A site made of helices asks a binder to solve two chemical problems at once: cover exposed nonpolar side chains, and accommodate the polar and charged groups around them. The target here, the bacterial flagellar protein FliJ, presents such a mixture, with phenylalanines, leucines and a tyrosine set among glutamines, acids and arginines.

Target sequence: MAPKPHPLQAAVQVAQSREEEAAKWLAEAQQRLAEQENRLQQLTLFRGEYANQFQQEGGSGISARRFQDYAAFLNNLDQGVAQSRRQLERLQQELQRKRQDWVQTHAKTKALEEVLARDRKARSRREDQREQRDSDERNLRGSNARPRSADGEGS

The starting binder, an 89-residue minibinder that meets the target with its second and third helices: MKKKRKEEIEVAKKMLEKIERIIERIEENDGNPRSVRFAKGMLKILKSMLESAEDNDDDDDDDDLDFLFSFMRNLLRMLIRMLKKINKR

All structures and effects on binding are computed, and none has been tested by experiment. Each mutant is compared with the parent, the best design so far, and every change is made in the binder.

Is binding preserved, improved or reduced by I19A, S35E and F38L together? Binder I19, in helix 1, has no steady target contact. In helix 2, S35 hydrogen-bonds to target Q53, and F38 rests against target F46, Y50 and F73.

Prediction: Reduced. The mutant has no reliably modelled position on the target. A larger, charged glutamate may disrupt the serine's hydrogen bond, but the three changes cannot be separated here.

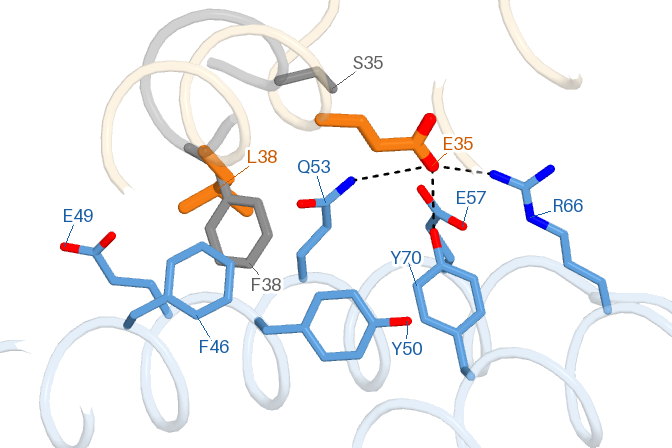
F38L and S35E near target F46, Y50 and Q53, with old side chains gray, new ones orange and target residues blue. Each close-up shows one of several predicted models, with close polar atoms joined by dashes; the text goes by what most predictions agree on, which may be fewer bonds.

Does combining R34K, M42D and I45V in helix 2 enhance binding? Binder R34 grazes target Q56, M42 lies against target F46 and F73, and I45 meets target Q42 and F46.

Prediction: No, it reduces binding, and no dependable complex emerges. Burying aspartate against aromatic rings is a plausible cause, though the other changes may contribute.

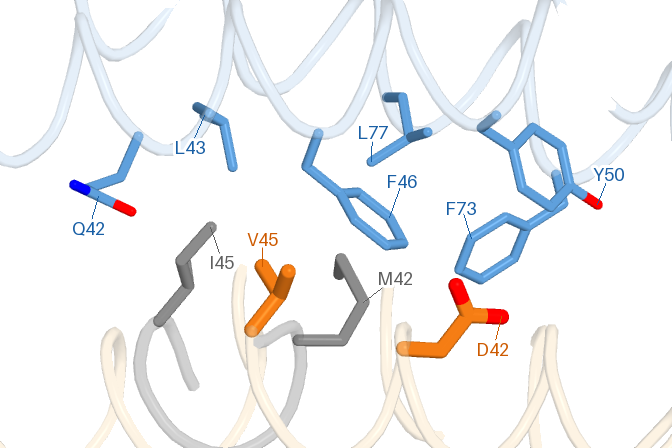
M42D and I45V beside target Q42, F46 and F73.

Is the F71K mutant a better binder than the parent? Binder F71, in helix 3, nestles among target L43, F73, N76 and L77.

Prediction: No, it is a poorer binder, with uncertain placement. This largely nonpolar patch probably suits a broad ring and offers little to compensate a lysine stripped of water.

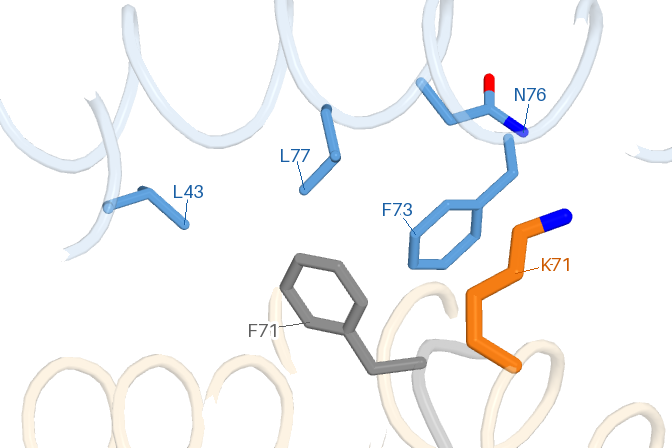
F71K among target L43, F73, N76 and L77.

What is the verdict on F67M, F71Y and R81K in helix 3? Binder F67 covers target Q79 and G80, F71 fills the patch around target L77, and R81 forms a salt bridge with target D69.

Prediction: Unfavorable, with weaker binding and no clear bound arrangement. Each change looks conservative, yet tyrosine adds a hydroxyl that needs a partner and lysine shortens the reach to the acid. Which change matters is unresolved.

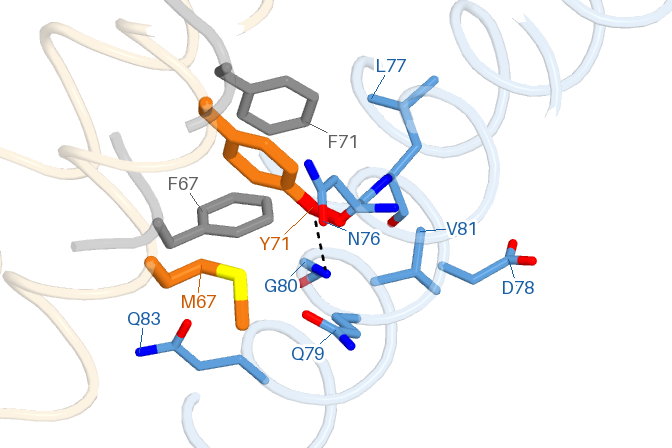
F71Y and F67M near target N76, L77, Q79 and G80.

Is the D64E mutant a stronger binder than the parent? Binder D64, in helix 3, just brushes target Q83.

Prediction: No, equivalent. Glutamate keeps both the charge and the glancing contact. The hydrogen bond from binder N74 to target N76 disappears without evident cost, suggesting that it contributes little alone. The change is not kept.

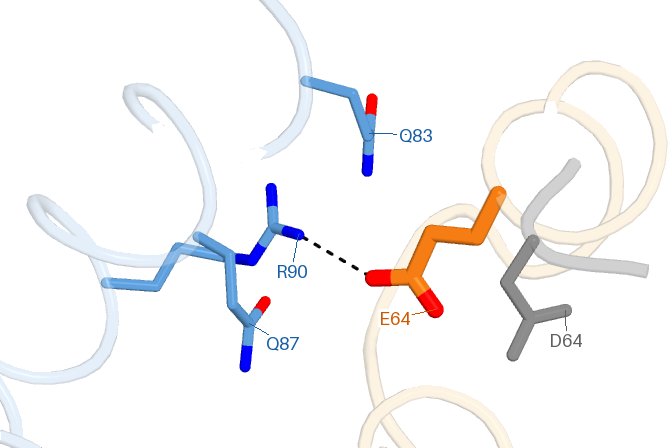
D64E near target Q83, Q87 and R90.

Is binding preserved, improved or reduced following S70T? Binder S70, in helix 3, hydrogen-bonds to target N76.

Prediction: Reduced, and the new contacts cannot be assigned. Threonine retains a hydroxyl, so its extra methyl may crowd the interface or turn that hydroxyl away from its partner.

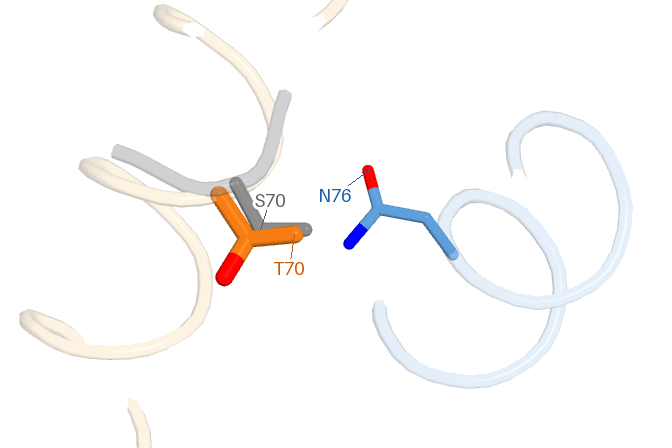
S70T beside target N76.

Does F67E enhance binding? The binder's ring, on helix 3, lies over target Q79 and G80.

Prediction: No, binding is about the same, and the parent stays. E67 sits against target G80 and Q83. This more polar stretch probably lets glutamate pack its methylene groups while keeping its charge in water.

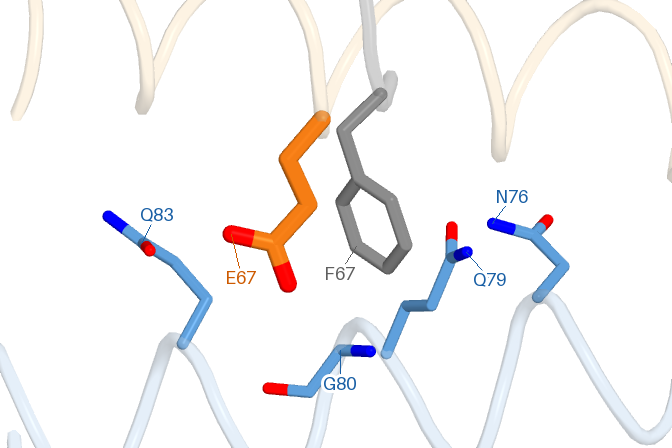
F67E beside target Q79, G80 and Q83.

Do I45M, S52W and N74F make a better binder? In helix 2, binder I45 contacts target Q42 and F46, while S52 skims target R39. In helix 3, N74 leans on target F73 and hydrogen-bonds to target N76.

Prediction: No, a poorer one, with no trustworthy docking. The added bulk or reach may hold the helices apart, although no single change can be blamed.

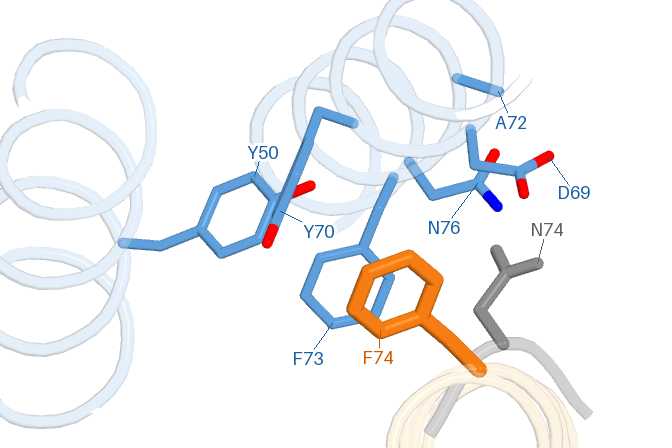
N74F near target A72, F73 and N76.

What is the verdict on S52M, N74I and R77K? Binder S52 lightly touches target R39, N74 meets target F73 and N76, and R77, in helix 3, has no consistent partner.

Prediction: Unfavorable. Binding weakens and the interface is unresolved. Both mutants that put nonpolar residues at binder positions 52 and 74 lose ground, hinting that at least one prefers a small polar side chain.

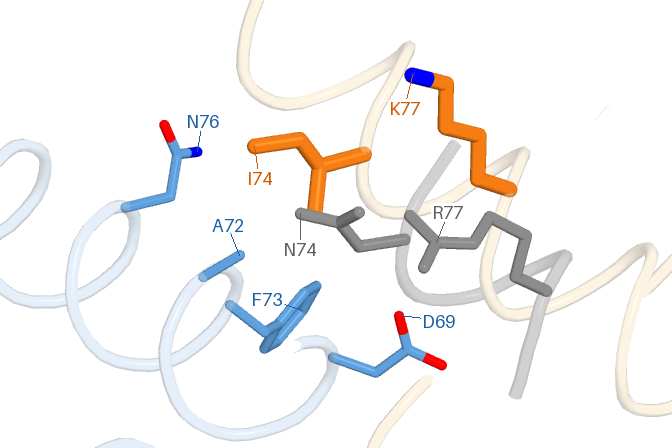
N74I and R77K near target D69, A72, F73 and N76.

Is the R37N mutant a stronger binder? Binder R37, in helix 2, makes only marginal contact with target E49.

Prediction: No, equivalent. N37 has no lasting target contact, and the arginine's light touch apparently adds little in this parent. R37 is retained.

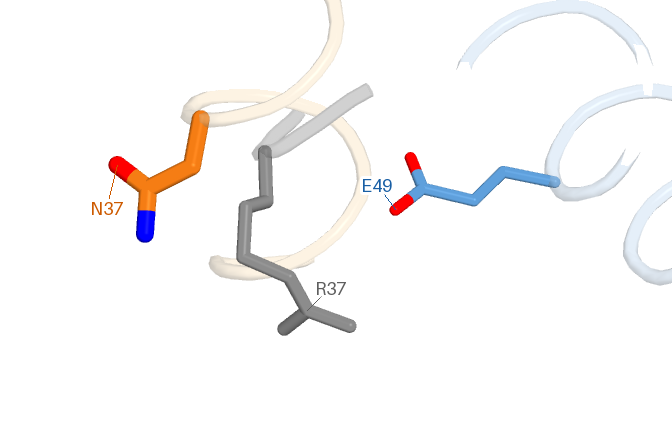
R37N near target E49.

Is binding preserved, improved or reduced by the charge reversal E51K? Binder E51, in helix 2, has no regular contact with the target.

Prediction: Roughly preserved, with some doubt because the mutant cannot be placed reliably. A position outside the interface would plausibly tolerate either charge. The starting design remains the parent.

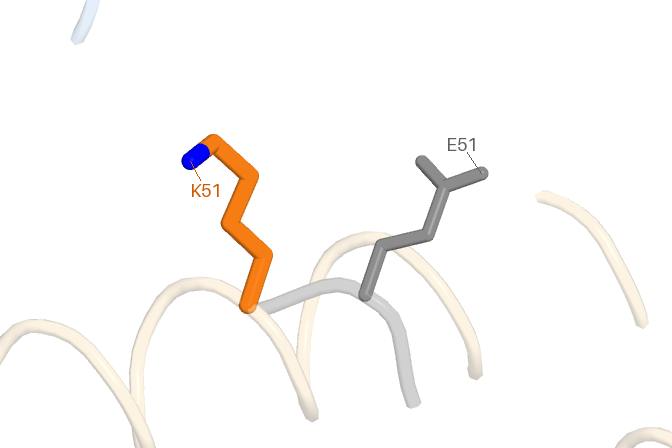
E51K, with no target residue close enough to be drawn.

Does combining F38L, D61P and D62S enhance binding? Binder F38 contacts target F46, Y50 and F73. Neither D61, in a binder loop, nor D62, at the start of helix 3, steadily touches the target.

Prediction: Yes, it enhances binding, and this mutant becomes the parent. The binder shifts, with L38 keeping target F46 and Y50 but leaving F73, while P61 and S62 stay clear. Binder R34, M42 and D64 gain packing against target Q53, Y50 and Q83, respectively, and binder K85 moves away from the like charge of target R66. The smaller leucine may allow a new fit, or proline and serine may reshape the loop. F38L also appears in the weaker first mutant, so credit belongs to the combination.

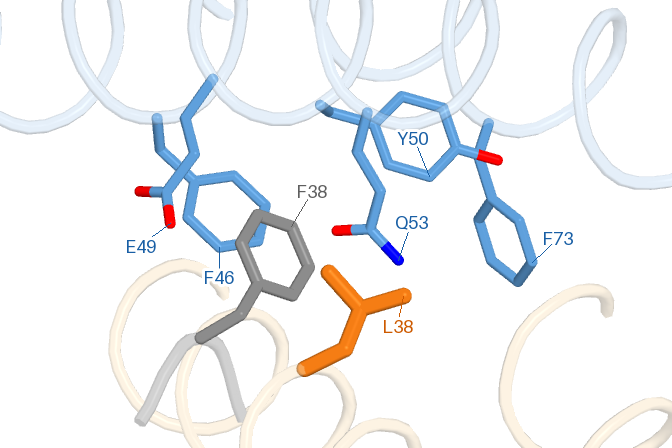
F38L near target F46, Y50 and F73.

Is the N56S mutant a better binder than this new parent? Binder N56, in a loop, hydrogen-bonds to target Q87.

Prediction: No, it is a far poorer binder, lacking a well-defined bound position. Serine may be too short to make that bond, or the loop's shape may depend on asparagine.

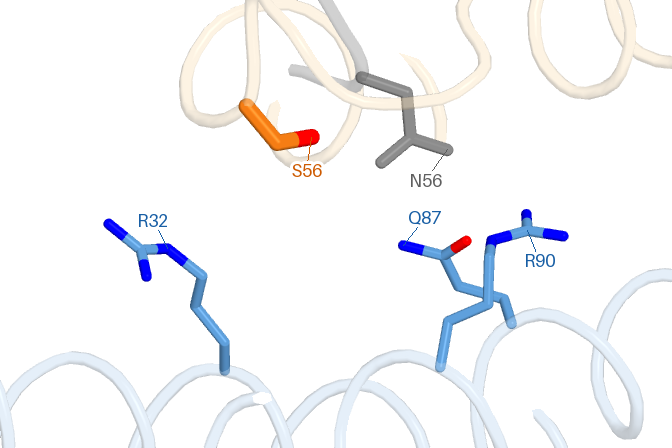
N56S near target R32, Q87 and R90.

What is the verdict on R34T, R37G and R77Q? Binder R34 now lies along target Q53 and pairs with target E57, R37 forms a salt bridge with target E49, and R77 grazes target A72.

Prediction: Strongly unfavorable, with much weaker binding and no credible complex. Losing the salt bridges is a likely cost, and glycine may loosen helix 2. The earlier tolerance of R37N comes from a parent without that residue's bridge.

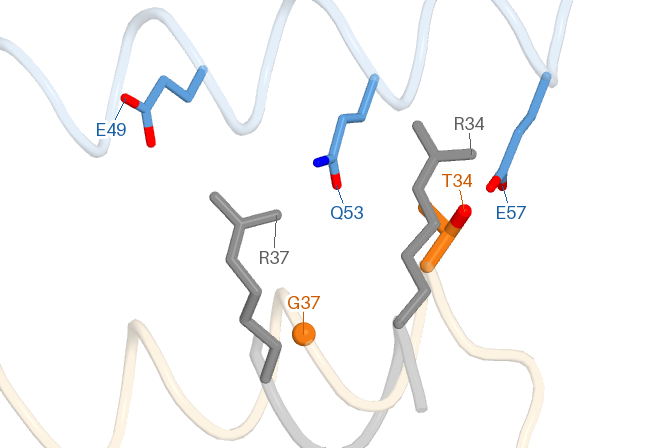
R34T and R37G near target E49, Q53 and E57.

Is the M42Q mutant a stronger binder? Binder M42, in helix 2, lies among target F46, Y50 and F73.

Prediction: No, far weaker, and its contacts are uncertain. Glutamine is close to methionine in size, which points to polarity: these rings probably need a nonpolar partner. The earlier loss with the mutant containing M42D agrees.

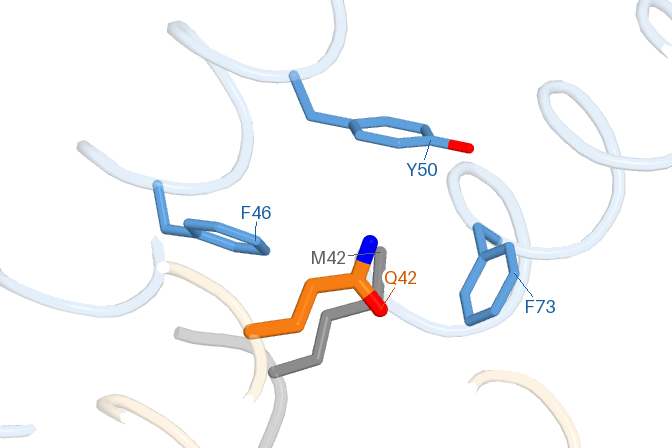
M42Q among target F46, Y50 and F73.

Is binding preserved, improved or reduced following R81M? Binder R81, in helix 3, forms a salt bridge with target D69 while pressing against the similarly charged target R65.

Prediction: Greatly reduced, with no reliable fit. Methionine removes both repulsion and attraction, so the result suggests that the salt bridge outweighs the nearby like charge.

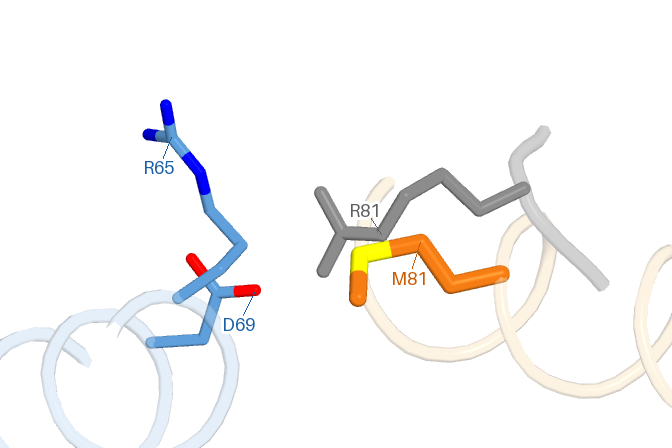
R81M beside target R65 and D69.

Does combining M49E, M78L and R81A enhance binding? Binder M49, in helix 2, contacts target L43. In helix 3, M78 rests on target F73, and R81 pairs with target D69 beside target R65.

Prediction: No, it sharply reduces binding and leaves the complex ill-defined. Losing the salt bridge could suffice, judging by R81M, though a charge near target L43 or a branched leucine against target F73 may add to the cost.

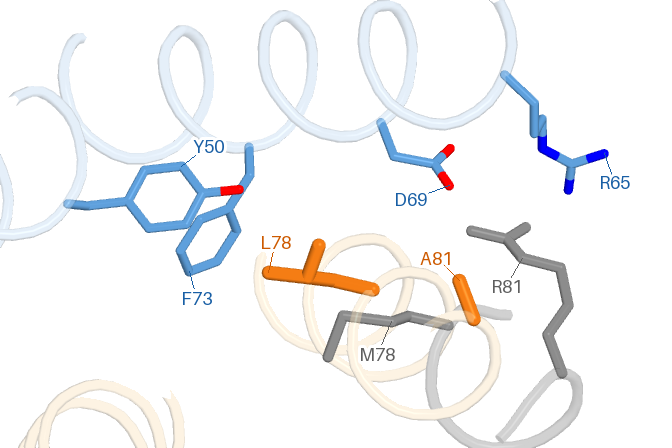
M78L and R81A near target Y50, R65, D69 and F73.

Is the G41M mutant a better binder than the parent? Binder G41, in helix 2, scarcely reaches target F46.

Prediction: Yes, a far better binder, and the change is kept. M41 packs against target L45 and F46. Binder S35 regains its hydrogen bond to target Q53, L38 adds target E49, and I45 trades target F46 for Q42. Binder M42 and D64 lose their packing against target Y50 and Q83, respectively. Methionine probably covers nonpolar surface that glycine leaves bare, and it may also steady the helix.

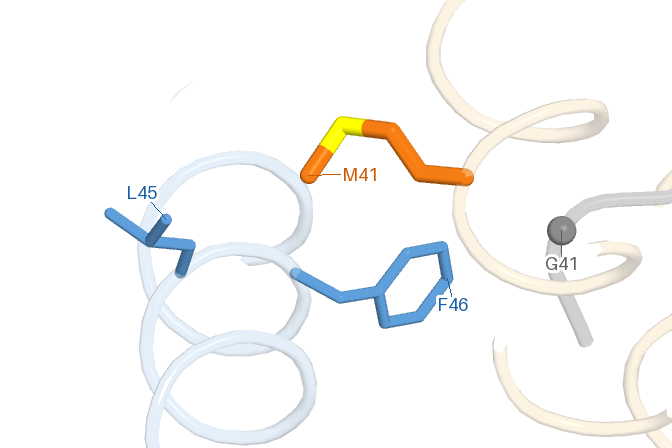
G41M beside target L45 and F46.

The best design overall carries F38L, G41M, D61P and D62S. Its interface is modelled with confidence, and it is predicted to bind far better than the start.

Final sequence: MKKKRKEEIEVAKKMLEKIERIIERIEENDGNPRSVRLAKMMLKILKSMLESAEDNDDDDPSDDLDFLFSFMRNLLRMLIRMLKKINKR

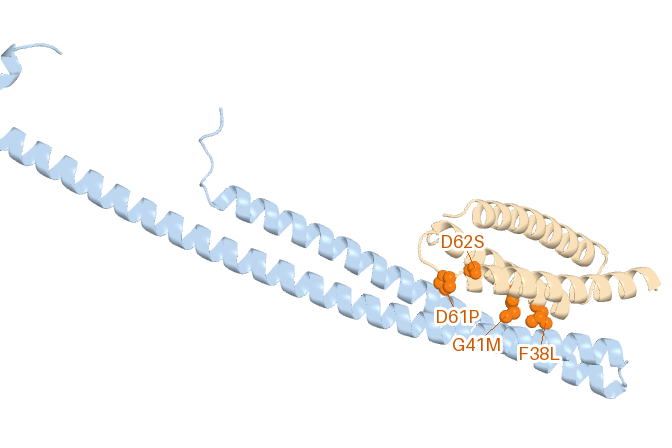
The final complex, with the target pale blue, the binder pale orange and side chains that differ from the start as orange spheres.

The predictions favor a nonpolar center on the binder. On helix 2, L38, M41, M42 and I45 cover target L43, L45, F46, Y50 and F73, while F71 on helix 3 meets target L43 and L77. Single changes give the clearest support to methionine at 41 and 42 and phenylalanine at 71. Leucine at 38 is supported only together with P61 and S62.

Around that center, the predictions favor well-matched polar partners: binder R81 for target D69, binder S70 for target N76, and binder N56, which reaches target Q87 in the intermediate parent. Binder R34 and R37, near target E49, also seem worth keeping, though that evidence comes from combined changes. Binder positions 64 and 67 accept glutamate in the starting design. The things to avoid are charged or polar groups in the nonpolar center, removal of the arginine at 81, branching at 70 and, more tentatively, larger nonpolar residues at 52 and 74 together.